# Side-chain replacements in a nanobody against a DUF2267 protein

The target was a DUF2267 domain-containing protein from a Planctomycetaceae bacterium.

Target sequence: MKATEIHERFAKAVGILVEEPGGIKDRLMIAFISQLSEIPVPVDLPEPFAAEFDSISFEIDSDGRRGDEGTVSKELKNISTDEASRIARRIYGLFLAMNNLQEFAVCT

Starting nanobody, numbered sequentially like the target: QVQLQESGGGLVQPGGSLRLSCAASGTTVSRIVMGWYRQAPGKERELVASIDKDGYTNYAESVEGRFTISRDNVKNTLYLQMNSLKPEDTAMYYCRDFNSLSWGQGTQVTVSS

Predicted complex (target, then binder):
């Protein structure tokens, strides 16, 4: 998957986190399953961003999407709203970092 | 353009059943994450059910075991089968496409004796 597609998926995930109705756990679930879950692991990004994305993915979907009702929904039911907010902030922070890389990568 | 049209709402007694439909155009329901939201008077819109590209589903605790989300890829239509309806299920129900971020118009479900 190309870096520009990964960045676009993060932009959409952040949009869902900001704009969707409902609680942070529902928004995080939707943002991840709809935009981020198809990004391959290990992700094809520079190392500091790859490690961060892999860490975020593990917290939300440690076994991949498995079972009848989806592992992501089950794992998010088991964490606090504070933990979900911290994960959402990490997604946003990674998106901002990717923004800066994409802008400077055009110069090469 | 993505367009979503809900139907199948109505008046029903407690314990009854309804099936909501969401006909989609401009998108392919089997290739995206879709969901159903509901909004009761004076309340925020809440996620009721979602289905992802692989067919995995998620439900709000309040409806789990009573509601079933599904899709028909030939008709390009999303469904919500609602069984054992309760007065607290009374709301406007909306279809949601999480790729285009489109909403349908809504269909009213009223559960009263």
């Amino acid at each position: 998957m190309k870096a520009t597609e990964i960045h676009e998926r993060f932009a959409k995930a952040v949009g869902i986190l900001v704009e969707e109705p409902g609680g942070i756990k529902d928004r995080l679930m939707i943002a991840f399953i709809s935009q981020l879950s198809e990004i391959p692991v290990p992700v094809d990004l520079p190392e500091p961003f790859a490690a961060e994305f892999d860490s975020i993915s593990f917290e939300i979907d440690s076994d991949g999407r498995r079972g009848d009702e989806g592992t992501v929904s089950k794992e998010l039911k088991n964490i606090s709203t504070d933990e979900a907010s911290r994960i959402a902030r990490r997604i946003y922070g990674l998106f901002l970092a990717m923004n800066n890389l994409q802008e400077f990568a055009v110069c090469t | 353009q993505v367009q979503l049209q809900e139907s199948g709402g109505g008046l029903v007694q407690p314990g009854g059943s309804l099936r909501l439909s969401c006909a989609a155009s401009g998108t392919t329901v089997s290739r995206i994450v879709m969901g159903w939201y509901r909004q009761a008077p004076g309340k925020e819109r809440e996620l009721v059910a979602s289905i992802d590209k692989d067919g995995y589903t998620n439900y709000a605790e309040s409806v789990e075991g009573r509601f079933t989300i599904s899709r028909d890829n030939v008709k390009n239509t999303l469904y919500l089968q609602m069984n054992s309806l309760k007065p607290e299920d009374t709301a406007m129900y909306y279809c949601r496409d999480f790729n285009s971020l489109s909403w349908g118009q809504g269909t009213q479900v009223t559960v009263s004796s």

All structures and binding outcomes described here were computed rather than measured.

## CDR2 and the target's Gly67–Gly70 turn

The first mutant placed histidine at the binder's Thr57, which only grazed target Glu69 and Gly70. According to the prediction, this left the binder no better or worse at holding the target. His57 packed against Glu69 and hydrogen-bonded to it, apparently to little benefit, and the starting design remained the current lead.

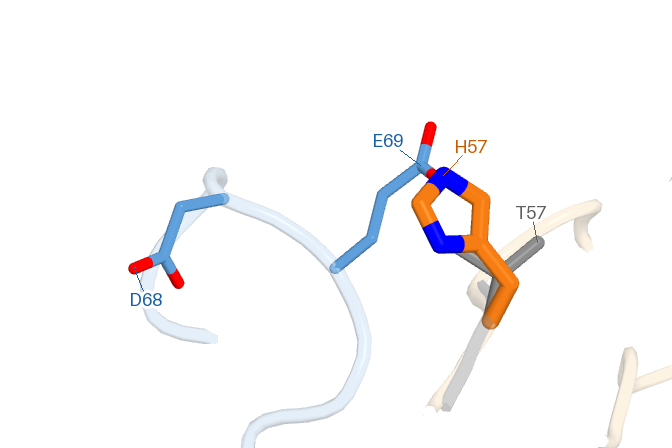
Histidine in place of Thr57 near target Asp68 and Glu69, with the old side chain gray, the new one orange and target residues blue. The close-ups each come from a single predicted structure, whose polar contacts are dashed; the description keeps to bonds found in a majority of the models.

The next mutant combined serine in place of Tyr56 with histidines in place of Thr57 and Asn58. Tyr56 had lain against target Arg65, Gly67 and Gly70, while Asn58 touched Met29 and hydrogen-bonded to Ser73. Put simply, the binder was predicted to stick more tightly, and all three replacements were kept. Ser56 hydrogen-bonded to target Asp68 and the Gly70 backbone, His58 added packing on Glu69 and Ser73, and binder Asp52 now reached Glu69. A closer fit around this turn may explain the gain, though no single replacement could be credited.

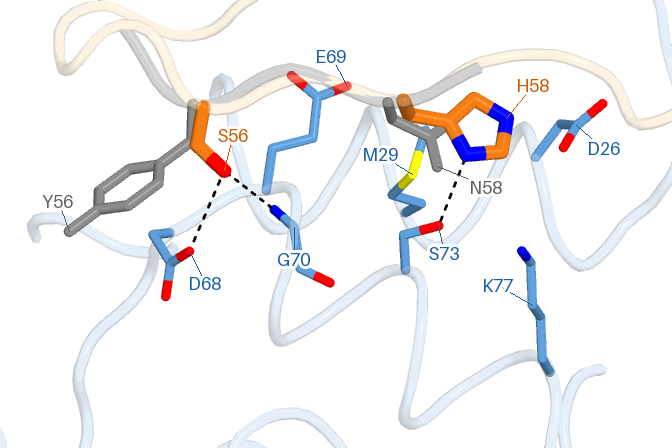
Serine in place of Tyr56 and histidine in place of Asn58, with target Met29, Asp68, Glu69 and Ser73.

Leucine in place of Asp52, asparagine in place of Arg96 and lysine in place of Phe98 were tested together. The old residues had, respectively, hydrogen-bonded to target Glu69, formed a salt bridge with Glu20, and contacted Ile30 and Gln35. This mutant was expected to bind far less tightly than the current lead. No reliable bound arrangement emerged, so the loss could not be apportioned.

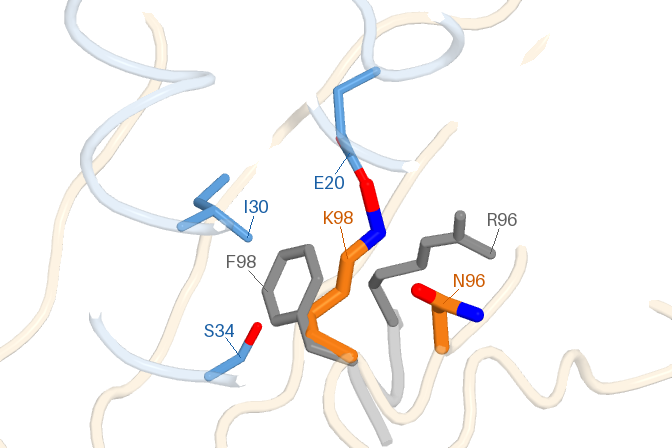
Lysine in place of Phe98 and asparagine in place of Arg96, with target Glu20, Ile30 and Ser34.

Asparagine was then tried in place of Asp52, whose hydrogen bonds with target Glu69 held two negative charges close together. By the prediction, the binder became better at holding the target, and this mutant became the current lead. Asn52 packed on target Ile33 and hydrogen-bonded to the Gly67 backbone. The neutral amide probably relieved repulsion while preserving polar contacts, even though binder Asp54 now lay near the similarly charged target Asp68.

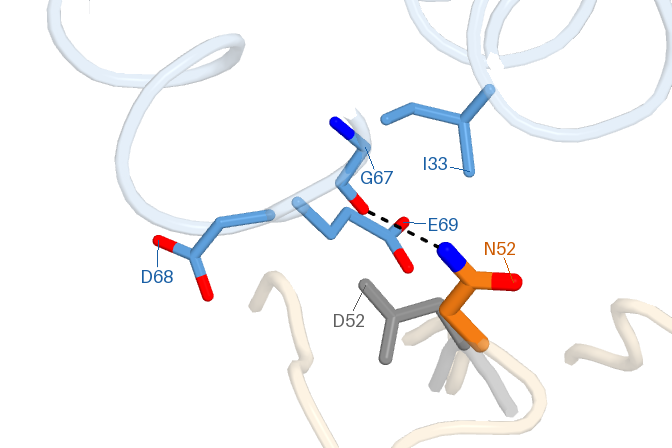
Asparagine in place of Asp52, with target Ile33, Gly67, Asp68 and Glu69.

Threonine was introduced in place of Ser56, which rested on target Asp68 and Glu69 and hydrogen-bonded to the latter's backbone. The modelled binder stuck less tightly, and serine stayed. Thr56 made the same contacts, so these did not explain the loss; its extra methyl group may have fitted poorly.

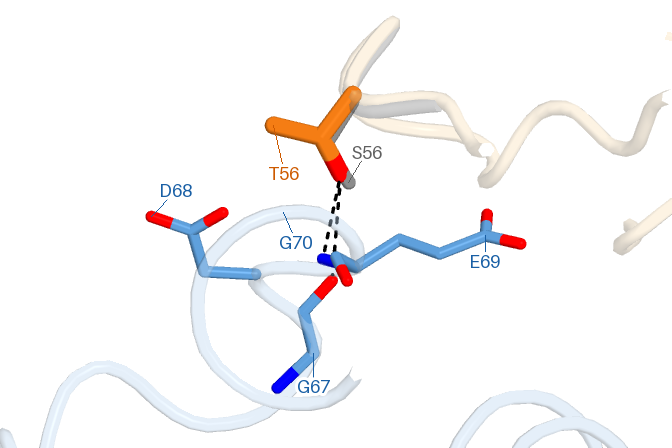
Threonine in place of Ser56, beside target Gly67 to Gly70.

## CDR3 and the adjoining contact surface

Tyrosine was tested in place of the binder's Leu101, which packed on target Ile16. Predicted binding was about as tight as that of the current lead, which was retained. Tyr101 lay against target Glu19 instead, and binder Phe98 lost its backbone hydrogen bond to Gln35. The ring seemed merely to trade one contact for another.

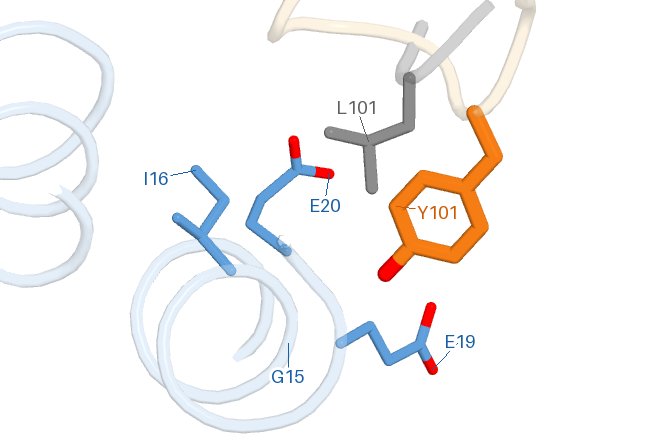
Tyrosine in place of Leu101, with target Ile16, Glu19 and Glu20.

Another mutant carried leucine in place of Val33, asparagine in place of Ser56 and glutamine in place of His57. Val33 had packed on target Ile33 and Ser34, Ser56 on Asp68 and Glu69, and His57 had brushed Glu69 and Gly70. The prediction made this binder far worse at holding the target. Leu33 additionally reached target Ile30, but Asn56 exchanged the Glu69 backbone bond for one to Asp68, and binder Asn52 left target Ile33. Enlarging position 56 may have contributed, but was not tested separately here.

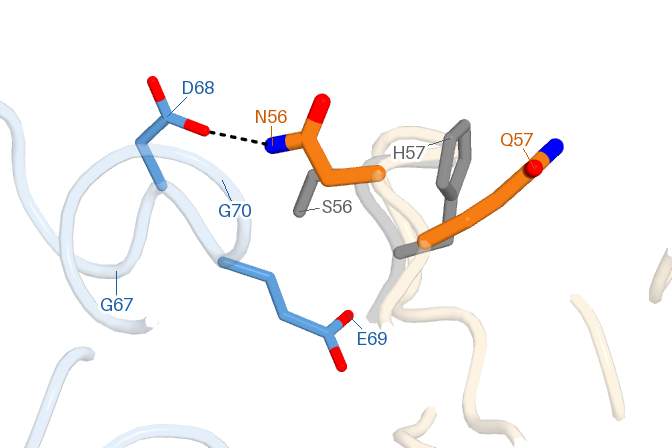
Asparagine in place of Ser56 and glutamine in place of His57, beside target Gly67 to Gly70.

Leucine was next put in place of Phe98, which packed on target Glu20 and Ile30 and bonded through its backbone to Gln35. In short, the binder was predicted to stick far less tightly. Leu98 kept Ile30 but lost Glu20, and binder Leu47 and His58 also lost packing. New backbone hydrogen bonds around target Ser34 and Gln35 did not compensate, suggesting that the broad aromatic ring helped seat the binder.

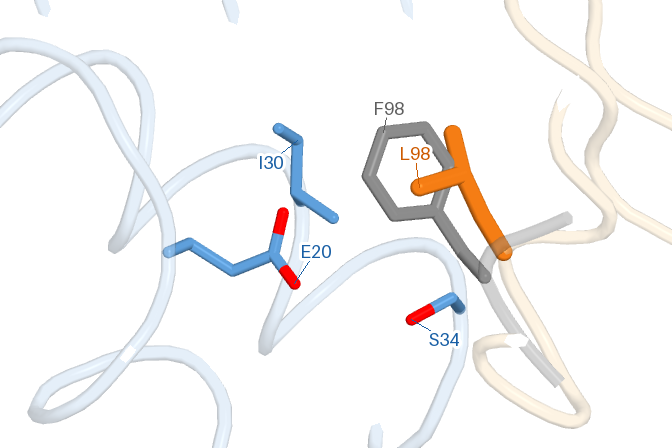
Leucine in place of Phe98, with target Glu20, Ile30 and Ser34.

Tyrosine in place of Arg96 altered the binder's salt-bridge partner for target Glu20. This mutant was computed to bind far less tightly than the current lead. It gave no trustworthy model of the complex; plausibly, a rigid, uncharged ring could not substitute for a flexible, positive side chain.

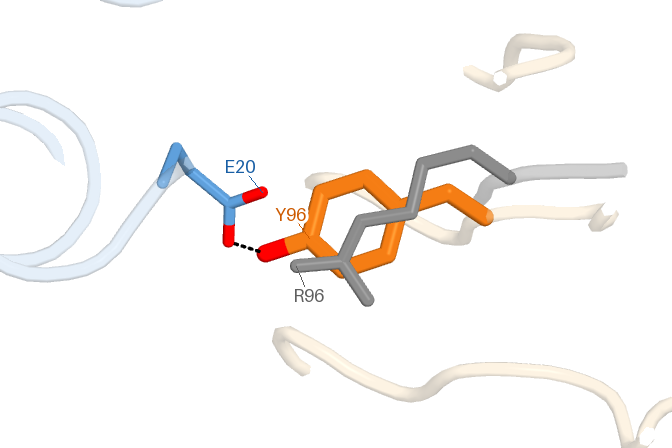
Tyrosine in place of Arg96, with target Glu20.

## The surroundings of target Ile30 and Glu69

Valine was tried in place of the binder's Ile51, which scarcely met target Glu69. According to the prediction, the binder held the target about as well as before, and isoleucine stayed. Val51 was equally peripheral, which probably made the missing carbon unimportant.

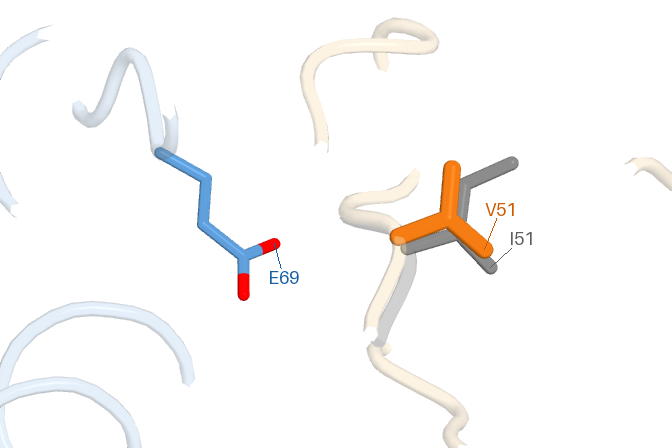
Valine in place of Ile51, near target Glu69.

Tyrosine was introduced in place of the binder's Val33, which packed on target Ile33 and Ser34. The modelled binder stuck more tightly and became the current lead. Tyr33 kept both contacts, added target Ile30 and Glu69, and hydrogen-bonded to Glu69. Binder Leu47 lost its contact with Ile30, and Asn52 its bond to Glu69. Tyrosine likely suited the site because its ring could cover the hydrophobic helix face while its hydroxyl reached the acid.

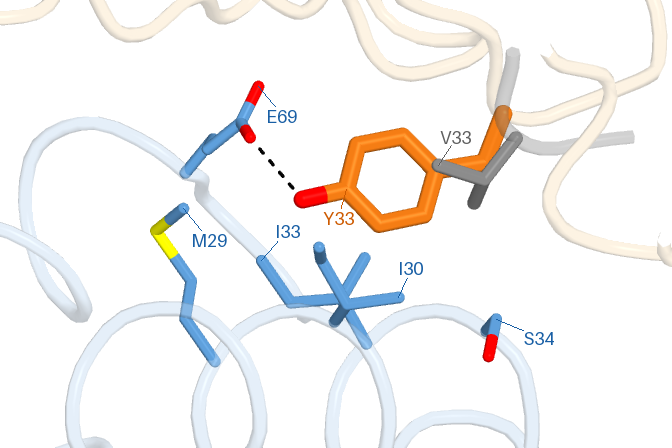
Tyrosine in place of Val33, with target Ile30, Ile33, Ser34 and Glu69.

Tryptophan was then tested in place of Leu101, the binder's contact with target Ile16. The mutant was expected to bind more tightly than the current lead, which it replaced. Trp101 spanned target Ile16, Glu20 and Ile30, while binder Tyr59 and Glu61 gained contacts with target Lys77. Unlike tyrosine, the indole retained Ile16 and reached Ile30, so it probably buried more hydrophobic surface.

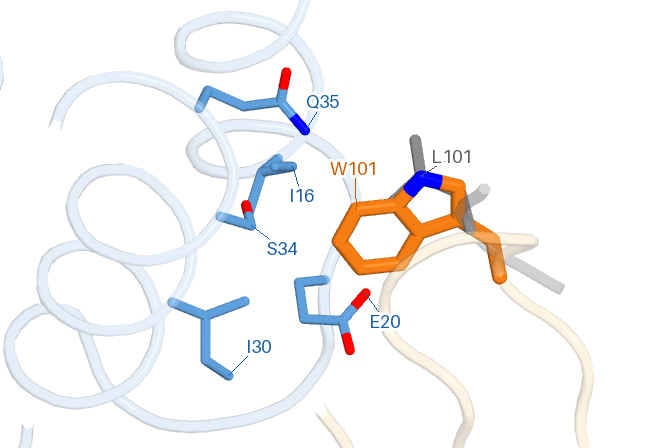
Tryptophan in place of Leu101, with target Ile16, Glu20 and Ile30.

Alanine was put in place of the binder's Ser50, which hydrogen-bonded to target Glu69. The prediction showed a binder far worse at holding the target. Ala50 made only marginal contact, binder Trp101 lost target Ile30, and Tyr59 and Glu61 lost Lys77. The small hydroxyl apparently helped position the wider interface.

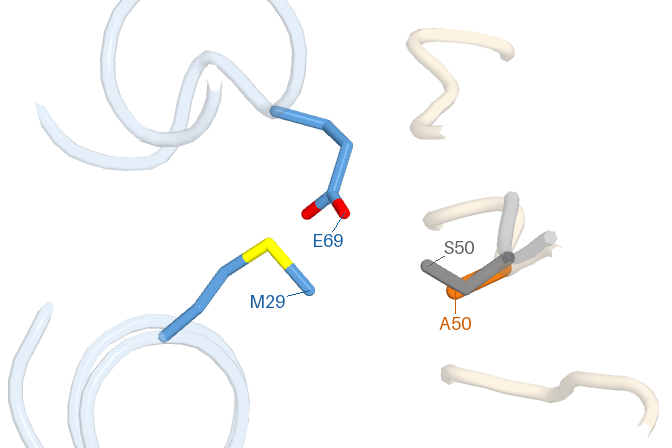
Alanine in place of Ser50, with target Met29 and Glu69.

## The target's acidic patches and their partners

Asparagine in place of Arg96, the residue paired with target Glu20, was now tested alone. Put simply, this binder was predicted to stick less tightly. Asn96 found no stable partner, binder Tyr37 lost its hydrogen bond to Glu20, and Tyr59 and Glu61 parted from target Lys77. Together with the tyrosine result, this pointed to a need for arginine's charge and reach.

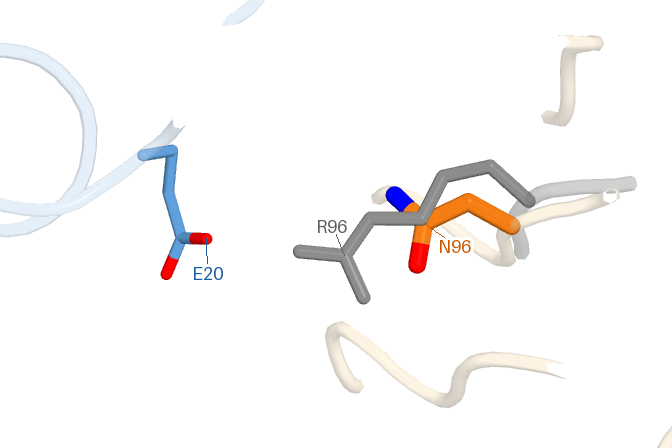
Asparagine in place of Arg96, with target Glu20.

Histidine was tried in place of Ser56, which sat against target Asp68 and Glu69. Computed binding was far weaker than for the current lead. His56 only skimmed the turn and lacked the bond to the Glu69 backbone, while binder Trp101 again lost target Ile30. As with threonine, a side chain larger than serine seemed to fit poorly.

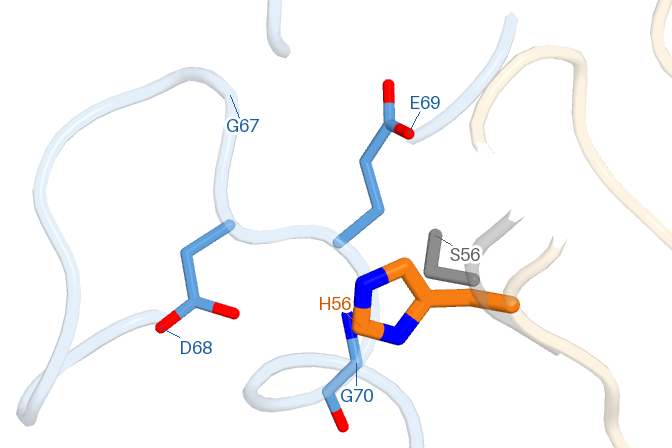
Histidine in place of Ser56, beside target Gly67 to Gly70.

Arginine in place of Tyr33, glycine in place of Ser50 and serine in place of Phe98 were combined. Both aromatic residues had packed on target Ile30, and Tyr33 and Ser50 had hydrogen-bonded to Glu69. By the prediction, the binder became far worse at holding the target. No dependable complex was obtained, consistent with losing two rings and the Ser50 hydroxyl at once, although their shares were unresolved.

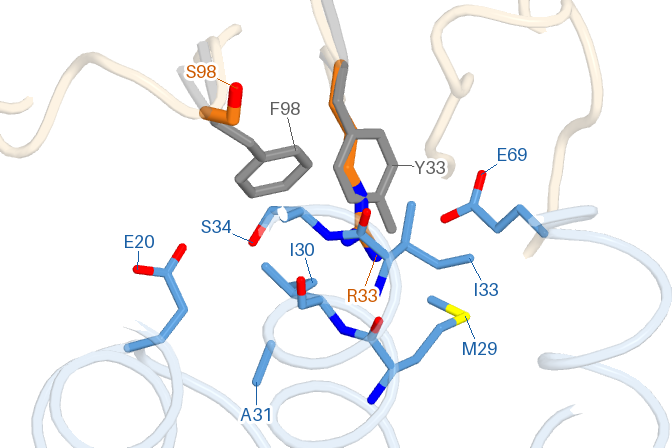
Arginine in place of Tyr33 and serine in place of Phe98, overlaid on the current lead's pose with target Glu20, Ile30, Ile33 and Glu69.

## The interface as a whole

The best design carried Tyr33, Asn52, Ser56, His57, His58 and Trp101. It was predicted to bind far better than the starting nanobody, with a confidently modelled interface.

Final sequence: QVQLQESGGGLVQPGGSLRLSCAASGTTVSRIYMGWYRQAPGKERELVASINKDGSHHYAESVEGRFTISRDNVKNTLYLQMNSLKPEDTAMYYCRDFNSWSWGQGTQVTVSS

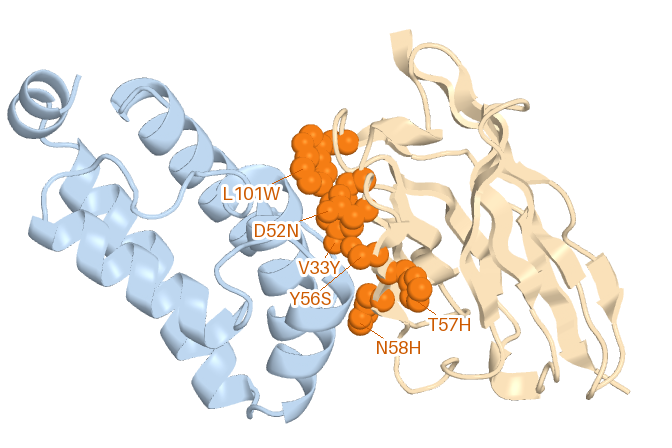
The final complex, with the target pale blue, the binder pale orange and side chains differing from the start as orange spheres.

The predictions favored aromatic cover for the target's hydrophobic Ile16, Ile30 and Ile33, supplied by binder Tyr33, Phe98 and Trp101. Around target Glu69, they favored neutral hydrogen-bonding groups: the hydroxyls of Tyr33 and Ser50, the amide of Asn52 and a small serine at position 56, with His58 alongside on target Met29 and Ser73. Target Glu20 was best served by positively charged Arg96, supported by Tyr37. Binder positions 51 and 57 tolerated the single replacements tried. The predictions disfavored an acid at position 52, extra bulk at 56, and loss of the hydroxyl at 50, the charge at 96 or the ring at 98.